User: Which surface of bovine interleukin-2 does this nanobody cover?

Target: APTSSSTGNTMKEVKSLLLDLQLLLEKVKNPENLKLSRMHTFDFYVPKVNATELKHLKCLLEELKLLEEVLNLAPSKNLNPREIKDSMDNIKRIVLELQGSETRFTCEYDDATVNAVEFLNKWITFCQSIYSTMT

Starting nanobody: QGQLVESGGGLVQPGGSLRLSCADAGSTSSTYYMAWYRQAPGKERELVARIHKLGSTNYADFVKGRFTISRDNAKSTLYLQMNSLKPEDTAMYYCARRDFEDNDWYSYWGQGTRVTVSA

Co-folded model of the target and the binder:
Amino acid sequence: APTSSSTGNTMKEVKSLLLDLQLLLEKVKNPENLKLSRMHTFDFYVPKVNATELKHLKCLLEELKLLEEVLNLAPSKNLNPREIKDSMDNIKRIVLELQGSETRFTCEYDDATVNAVEFLNKWITFCQSIYSTMT
Amino acid sequence: QGQLVESGGGLVQPGGSLRLSCADAGSTSSTYYMAWYRQAPGKERELVARIHKLGSTNYADFVKGRFTISRDNAKSTLYLQMNSLKPEDTAMYYCARRDFEDNDWYSYWGQGTRVTVSA
Repeated sequence: APTSSSTGNTMKEVKSLLLDLQLLLEKVKNPENLKLSRMHTFDFYVPKVNATELKHLKCLLEELKLLEEVLNLAPSKNLNPREIKDSMDNIKRIVLELQGSETRFTCEYDDATVNAVEFLNKWITFCQSIYSTMT
Repeated sequence: QGQLVESGGGLVQPGGSLRLSCADAGSTSSTYYMAWYRQAPGKERELVARIHKLGSTNYADFVKGRFTISRDNAKSTLYLQMNSLKPEDTAMYYCARRDFEDNDWYSYWGQGTRVTVSA
């Protein structure tokens, strides 16, 4: 089970993660990015099961390095390498806080992969679902 | 660095083929995916192909079906079959291993093997 201390702290960190993912999605969907097609070349794994528990955030963490690499294929003045690194670092910090010390969970991924936009939407939906269950 | 050793690079004519190999003596259960990267003179290193421990593969757009990444787990060897080579494929090619352990990523790199495609 997650080692998160309180519902209030967990809700704050889930919302923070949600906002970070939404910001990143907004920048990825920028239609003026001529290199956006490169982002559709690399597909991501997402959890096979309907993820309703914080432990599934490990699956996001496992794909985060690839996300960083894919985003750097399409740098822009609105999303440069430094901003990408900062975003990845912040997401990692939040995920580790929410996940706690759970080390035995093994991600089961769907056979089908998704593109970067779908990947971000999947985790945004996850955060929204978790947040709604805390109300 | 000494855990990954690339080989198979060389000089080849346009349209030709090469098969790159990467011996990975350090691979363990924590290895999550392996990949090939390339770096052309004056350019940044770029991802070419990735293979997940579960077998799924991803390719950069510029590959356009010409390259195939594969892994022989019994031999702990990663391969990149490169067909229909173009002068634009001239680069140093690097093997990388991505381990996920203790909720963090660890990356290991080879020294690279040179591929030159010229008429």

Advisor: It covers a helical face carrying the target's acidic Glu62 and Glu69 and nonpolar Leu61 and Leu66, plus a neighboring loop bearing Phe42 and Tyr45. All structures and outcomes here are computed, not measured. Each mutant is compared with the parent sequence, meaning the best design so far.

User: Should I worry that p.His52Lys/p.Asp104Glu might wreck binding?

Advisor: Yes, binding is predicted to worsen greatly. In the parent sequence, CDR2's His52 rests against target Tyr45, and CDR3's Asp104 forms a salt bridge with target Lys92. The mutant cannot be placed reliably, so contacts cannot explain the loss.

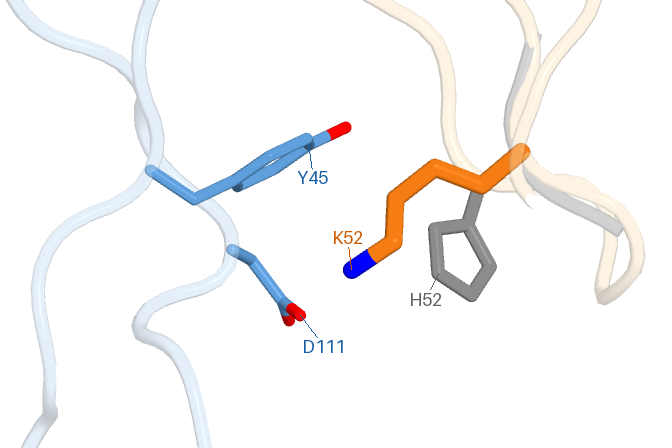
The p.His52Lys edit near target Tyr45 and Asp111, with the old binder overlaid on the new pose, the old side chain gray, the new orange and target residues blue. Dashes in these pictures mark polar contacts in a single prediction; only those that persist from model to model count as bonds in the text.

User: Does binding get worse or better with p.His52Lys alone?

Advisor: Most likely neither, by prediction. Lysine keeps the contact with target Tyr45, reaches Leu66, hydrogen-bonds to the Asp43 backbone and pairs with Glu63, all without net benefit. The previous loss therefore seems to involve p.Asp104Glu, alone or in combination.

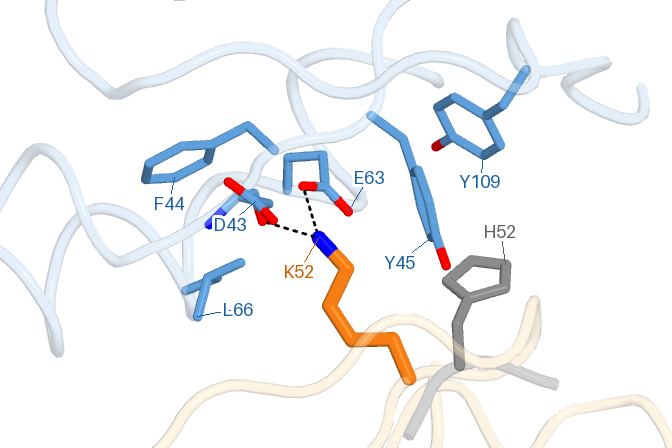
The p.His52Lys edit among target Asp43, Tyr45, Glu63 and Leu66.

User: True or false: p.Met34Glu binds less tightly than the parent sequence.

Advisor: False; it is predicted to bind more tightly, and becomes the parent sequence. Neither residue at this CDR1 position touches the target steadily, so any effect is presumably indirect.

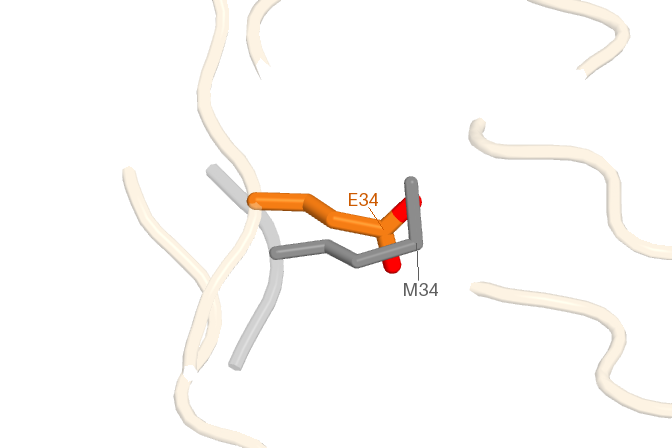
The p.Met34Glu edit, with no target residue close enough to draw.

User: Evaluate the effect of p.His52Lys on affinity in this new background.

Advisor: Predicted affinity decreases. Binder His52 now hydrogen-bonds to target Glu63, so lysine, making the same contacts as before, may have more to replace. Elsewhere some contacts form, but binder Tyr33 and Arg50 lose polar links to target Glu69. Histidine stays.

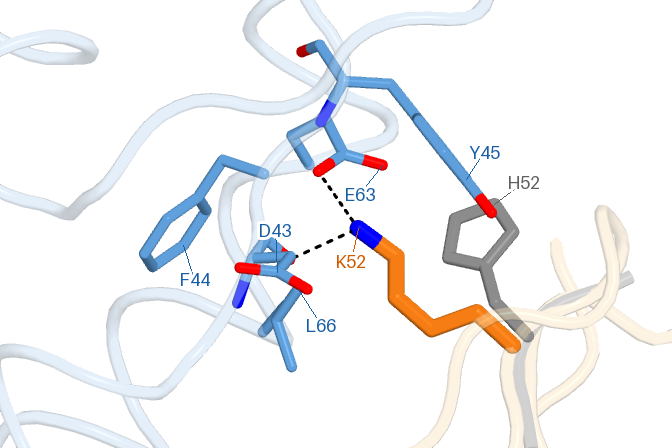
The p.His52Lys edit beside target Asp43, Tyr45, Glu63 and Leu66.

User: I'm worried p.Arg50Met/p.Trp105Phe might wreck binding. Should I be?

Advisor: No, predicted binding is about unchanged. In CDR2, methionine keeps arginine's contact with target Leu66 but loses Phe42 and the Glu69 salt bridge. In CDR3, phenylalanine lies against target Glu62 and Lys65 as tryptophan does, suggesting a smaller ring can serve. Neither edit is kept.

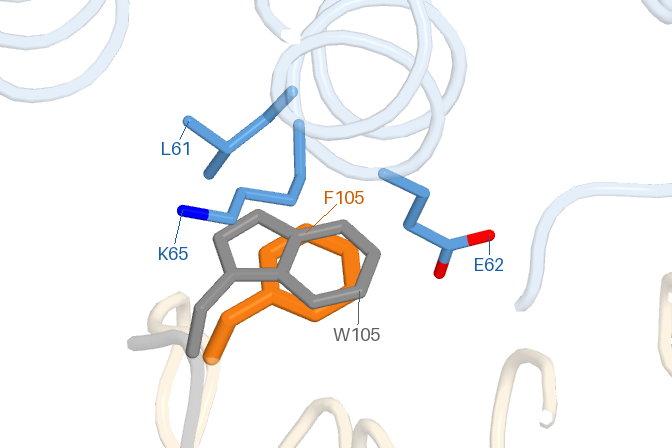
The p.Trp105Phe edit near target Leu61, Glu62 and Lys65.

User: Is binding worse or better with p.Tyr32Ile/p.Tyr59Phe?

Advisor: Better, the prediction says, and both edits join the parent sequence. CDR1's Ile32 still touches target Glu62 but gives up tyrosine's hydrogen bonds to Glu63 and Tyr109. Binder position 59, in CDR2, only grazes the target either way. Binder Arg50 also trades its salt bridge with target Glu69 for a hydrogen bond to the Asp43 backbone. These contacts do not explain the gain, and neither edit can claim it alone.

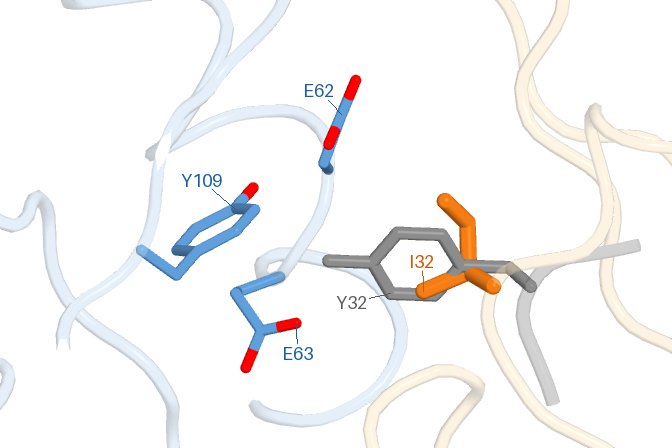
The p.Tyr32Ile edit near target Glu62, Glu63 and Tyr109.

User: True or false: p.Arg50Ile weakens binding.

Advisor: False; modelled binding is tighter, and the edit is carried forward. Isoleucine drops the hydrogen bond to target Asp43 while staying against Leu66. A compact, branched hydrocarbon plausibly suits that leucine better than a flexible, charged side chain that is costly to take out of water.

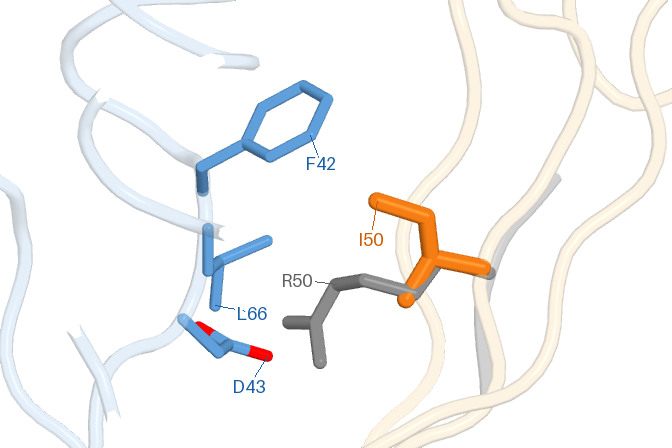
The p.Arg50Ile edit near target Phe42, Asp43 and Leu66.

User: Evaluate how p.Ile32Gln affects affinity.

Advisor: No discernible effect is predicted, so isoleucine stays. Glutamine leans on target Glu62 just as isoleucine does, suggesting this contact does not require a hydrophobic residue.

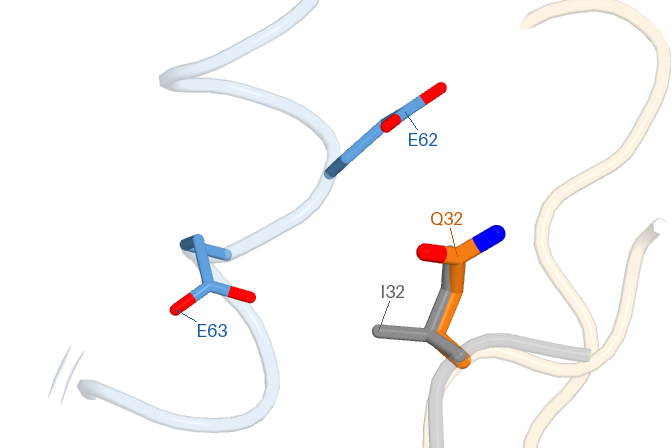
The p.Ile32Gln edit beside target Glu62 and Glu63.

User: Should I worry about p.Tyr33Thr/p.Ile50Val?

Advisor: Yes, binding is predicted to worsen. CDR1's Tyr33 spans target Lys65, Leu66 and Glu69 and hydrogen-bonds to that glutamate, whereas the short threonine makes no lasting contact. Binder Val50 still reaches target Leu66. Losing the ring is a plausible cause, though valine may contribute.

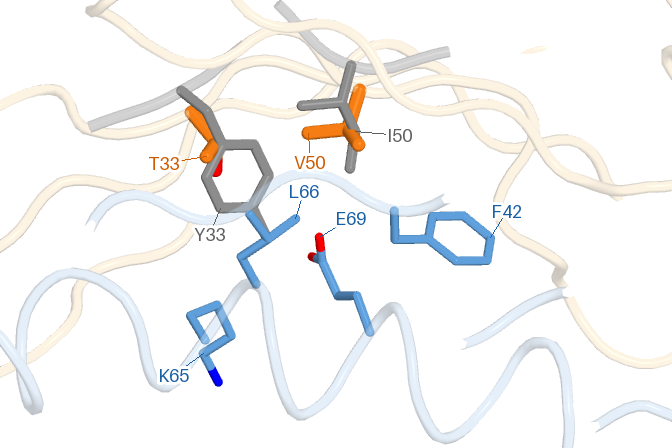
The p.Tyr33Thr/p.Ile50Val edits near target Phe42, Lys65, Leu66 and Glu69.

User: Does p.Leu54Arg/p.Asp104Leu make binding worse or better?

Advisor: Most likely neither, as modelled. CDR2's Arg54 keeps leucine's packing against target Tyr45 and Tyr109 and adds a salt bridge to Asp111, while binder Leu104 forfeits the one to target Lys92. The changes may cancel, or both may matter little. Neither is kept.

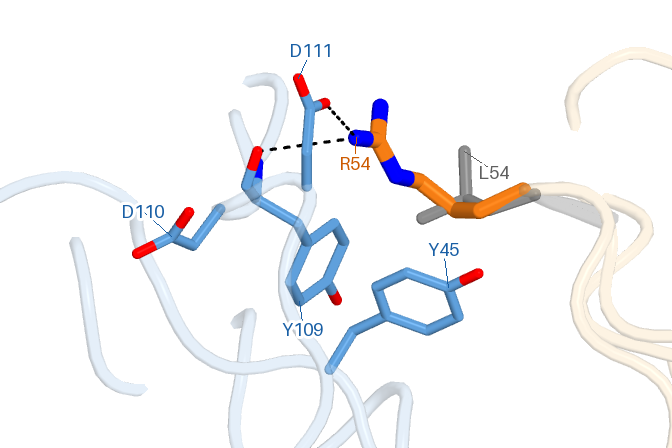
The p.Leu54Arg edit near target Tyr45, Tyr109 and Asp111.

User: True or false: p.Leu54Arg alone binds less tightly than the parent sequence.

Advisor: False; predicted binding is roughly equal. Arginine again lies against both target tyrosines, this time pairing with Glu62. Since the outcome is similar with or without p.Asp104Leu, the salt bridge to target Lys92 looks dispensable.

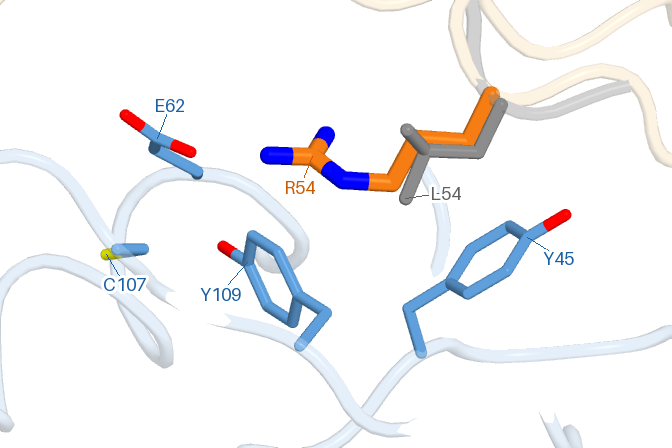
The p.Leu54Arg edit near target Tyr45, Glu62 and Tyr109.

User: Evaluate the effect of p.Leu54Lys.

Advisor: Computed affinity holds level, so leucine stays. Lysine retains both tyrosine contacts and pairs with target Asp111, but the backbone hydrogen bond to target Tyr45 is lost. All three side chains tried here offer a stretch of hydrocarbon, which may count for more than charge.

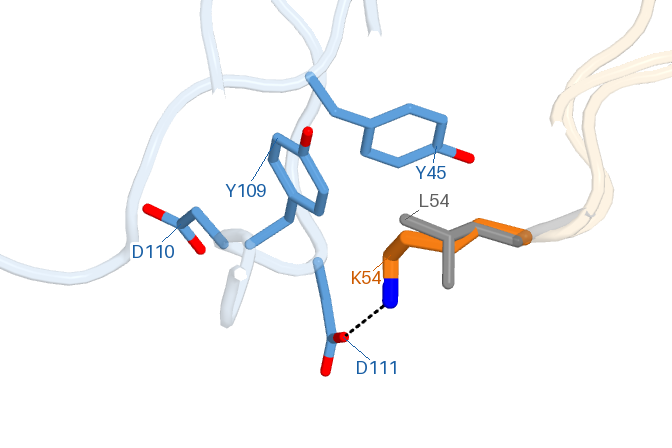
The p.Leu54Lys edit near target Tyr45, Tyr109 and Asp111.

User: I'm worried p.Ile32Val might hurt binding. Should I be?

Advisor: Probably; the prediction leans toward weaker binding, with some doubt. One carbon shorter than isoleucine, valine only brushes target Glu62 and Glu63, so this position may need enough reach to settle against Glu62.

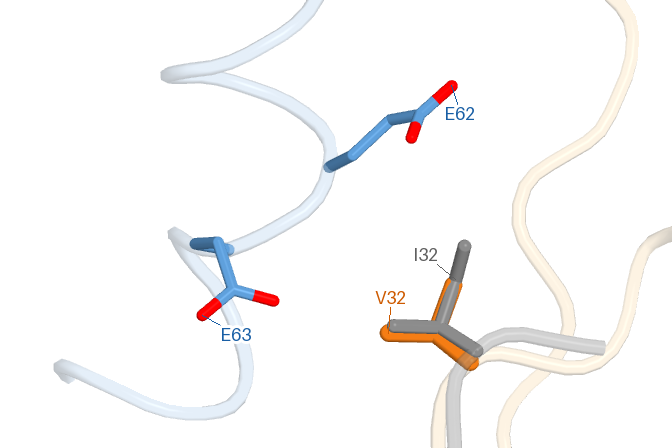
The p.Ile32Val edit beside target Glu62 and Glu63.

User: Is binding worse or better with p.Ile32Tyr?

Advisor: Neither is expected, and isoleucine stays. The restored tyrosine touches target Glu62 and regains its hydrogen bonds to Glu63 and Tyr109, which may merely replace bonds to water. In this background, isoleucine shows no clear advantage over the original residue.

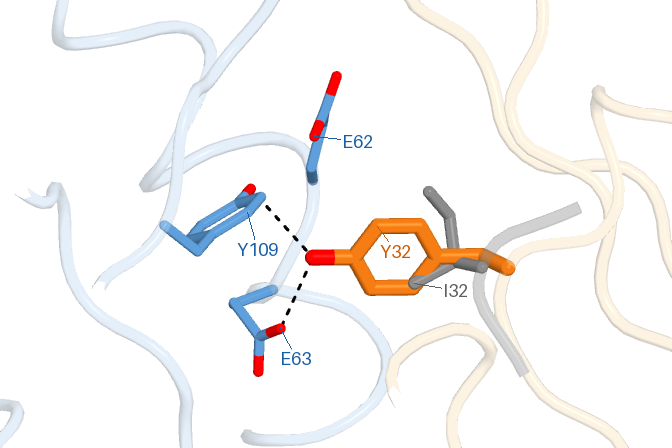
The p.Ile32Tyr edit near target Glu62, Glu63 and Tyr109.

User: True or false: p.Asn58Tyr loosens binding.

Advisor: False; modelled binding is about equal. CDR2's Asn58 touches target Phe42 and Asp43 and hydrogen-bonds to the latter's backbone. Tyrosine keeps Phe42 and exchanges Asp43 for target Leu73, apparently an even trade. Asparagine stays.

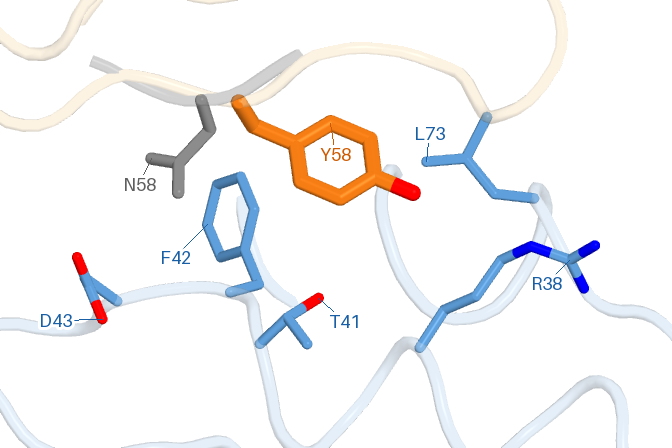
The p.Asn58Tyr edit near target Phe42, Asp43 and Leu73.

User: Evaluate the effect of p.Ile50Val/p.His52Ile on affinity.

Advisor: Predicted affinity decreases sharply. Binder Val50 touches target Phe42 instead of Leu66. Binder Ile52 meets target Asp43, Tyr45 and Leu66 but cannot hydrogen-bond to Glu63. Binder Leu54 and Ser56 also lose their backbone hydrogen bonds to target Tyr45, suggesting that CDR2 sits differently. Neither edit is tested alone, so the blame cannot be divided.

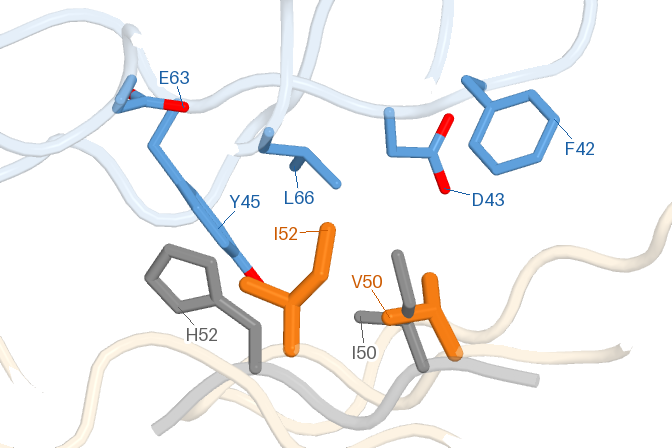
The p.Ile50Val/p.His52Ile edits among target Phe42, Asp43, Tyr45, Glu63 and Leu66.

User: Should I worry that p.Tyr33Trp/p.Phe59Tyr might wreck binding?

Advisor: No, the pair is predicted to leave binding alone, and is not kept. Tryptophan covers target Lys65, Leu66 and Glu69 without tyrosine's hydrogen bond, hinting that aromatic coverage matters more. Binder Arg98 loses its salt bridge to target Glu69, and binder position 59 still only skims target Phe42.

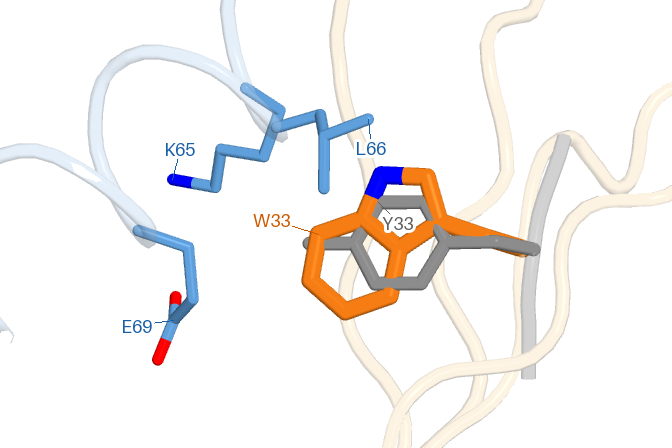
The p.Tyr33Trp edit against target Lys65, Leu66 and Glu69.

User: Which design comes out best overall?

Advisor: The one carrying p.Tyr32Ile/p.Met34Glu/p.Arg50Ile/p.Tyr59Phe. It is predicted to bind far better than the starting nanobody, with a confidently modelled interface.

Final sequence: QGQLVESGGGLVQPGGSLRLSCADAGSTSSTIYEAWYRQAPGKERELVAIIHKLGSTNFADFVKGRFTISRDNAKSTLYLQMNSLKPEDTAMYYCARRDFEDNDWYSYWGQGTRVTVSA

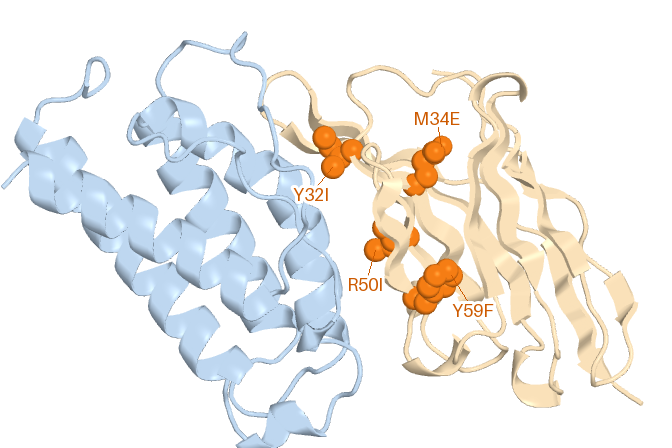
The final complex, with the target pale blue, the binder pale orange and side chains that differ from the start as orange spheres.

User: What does this target want from a binder?

Advisor: The predictions favor an aromatic ring at binder position 33, spanning target Lys65, Leu66 and Glu69, and isoleucine over arginine at binder position 50, against target Leu66. They favor binder His52 between target Tyr45 and Glu63, with CDR2 keeping backbone hydrogen bonding to Tyr45. Binder Glu34 helps without any steady contact.

Binder position 32 accepts isoleucine, glutamine or tyrosine, all reaching target Glu62, while binder position 54 accepts leucine, arginine or lysine against the two target tyrosines. In CDR3, Phe100 and Trp105 cover the helix around target Leu61 and Glu62, though nonaromatic replacements are untested.

The predictions argue against lysine at binder position 52 and probably valine at 32, and against p.His52Lys/p.Asp104Glu, p.Tyr33Thr/p.Ile50Val and p.Ile50Val/p.His52Ile. Although this surface is acidic, new salt bridges from binder positions 52 and 54 bring no predicted gain, so preserving close packing looks more useful than adding positive charge.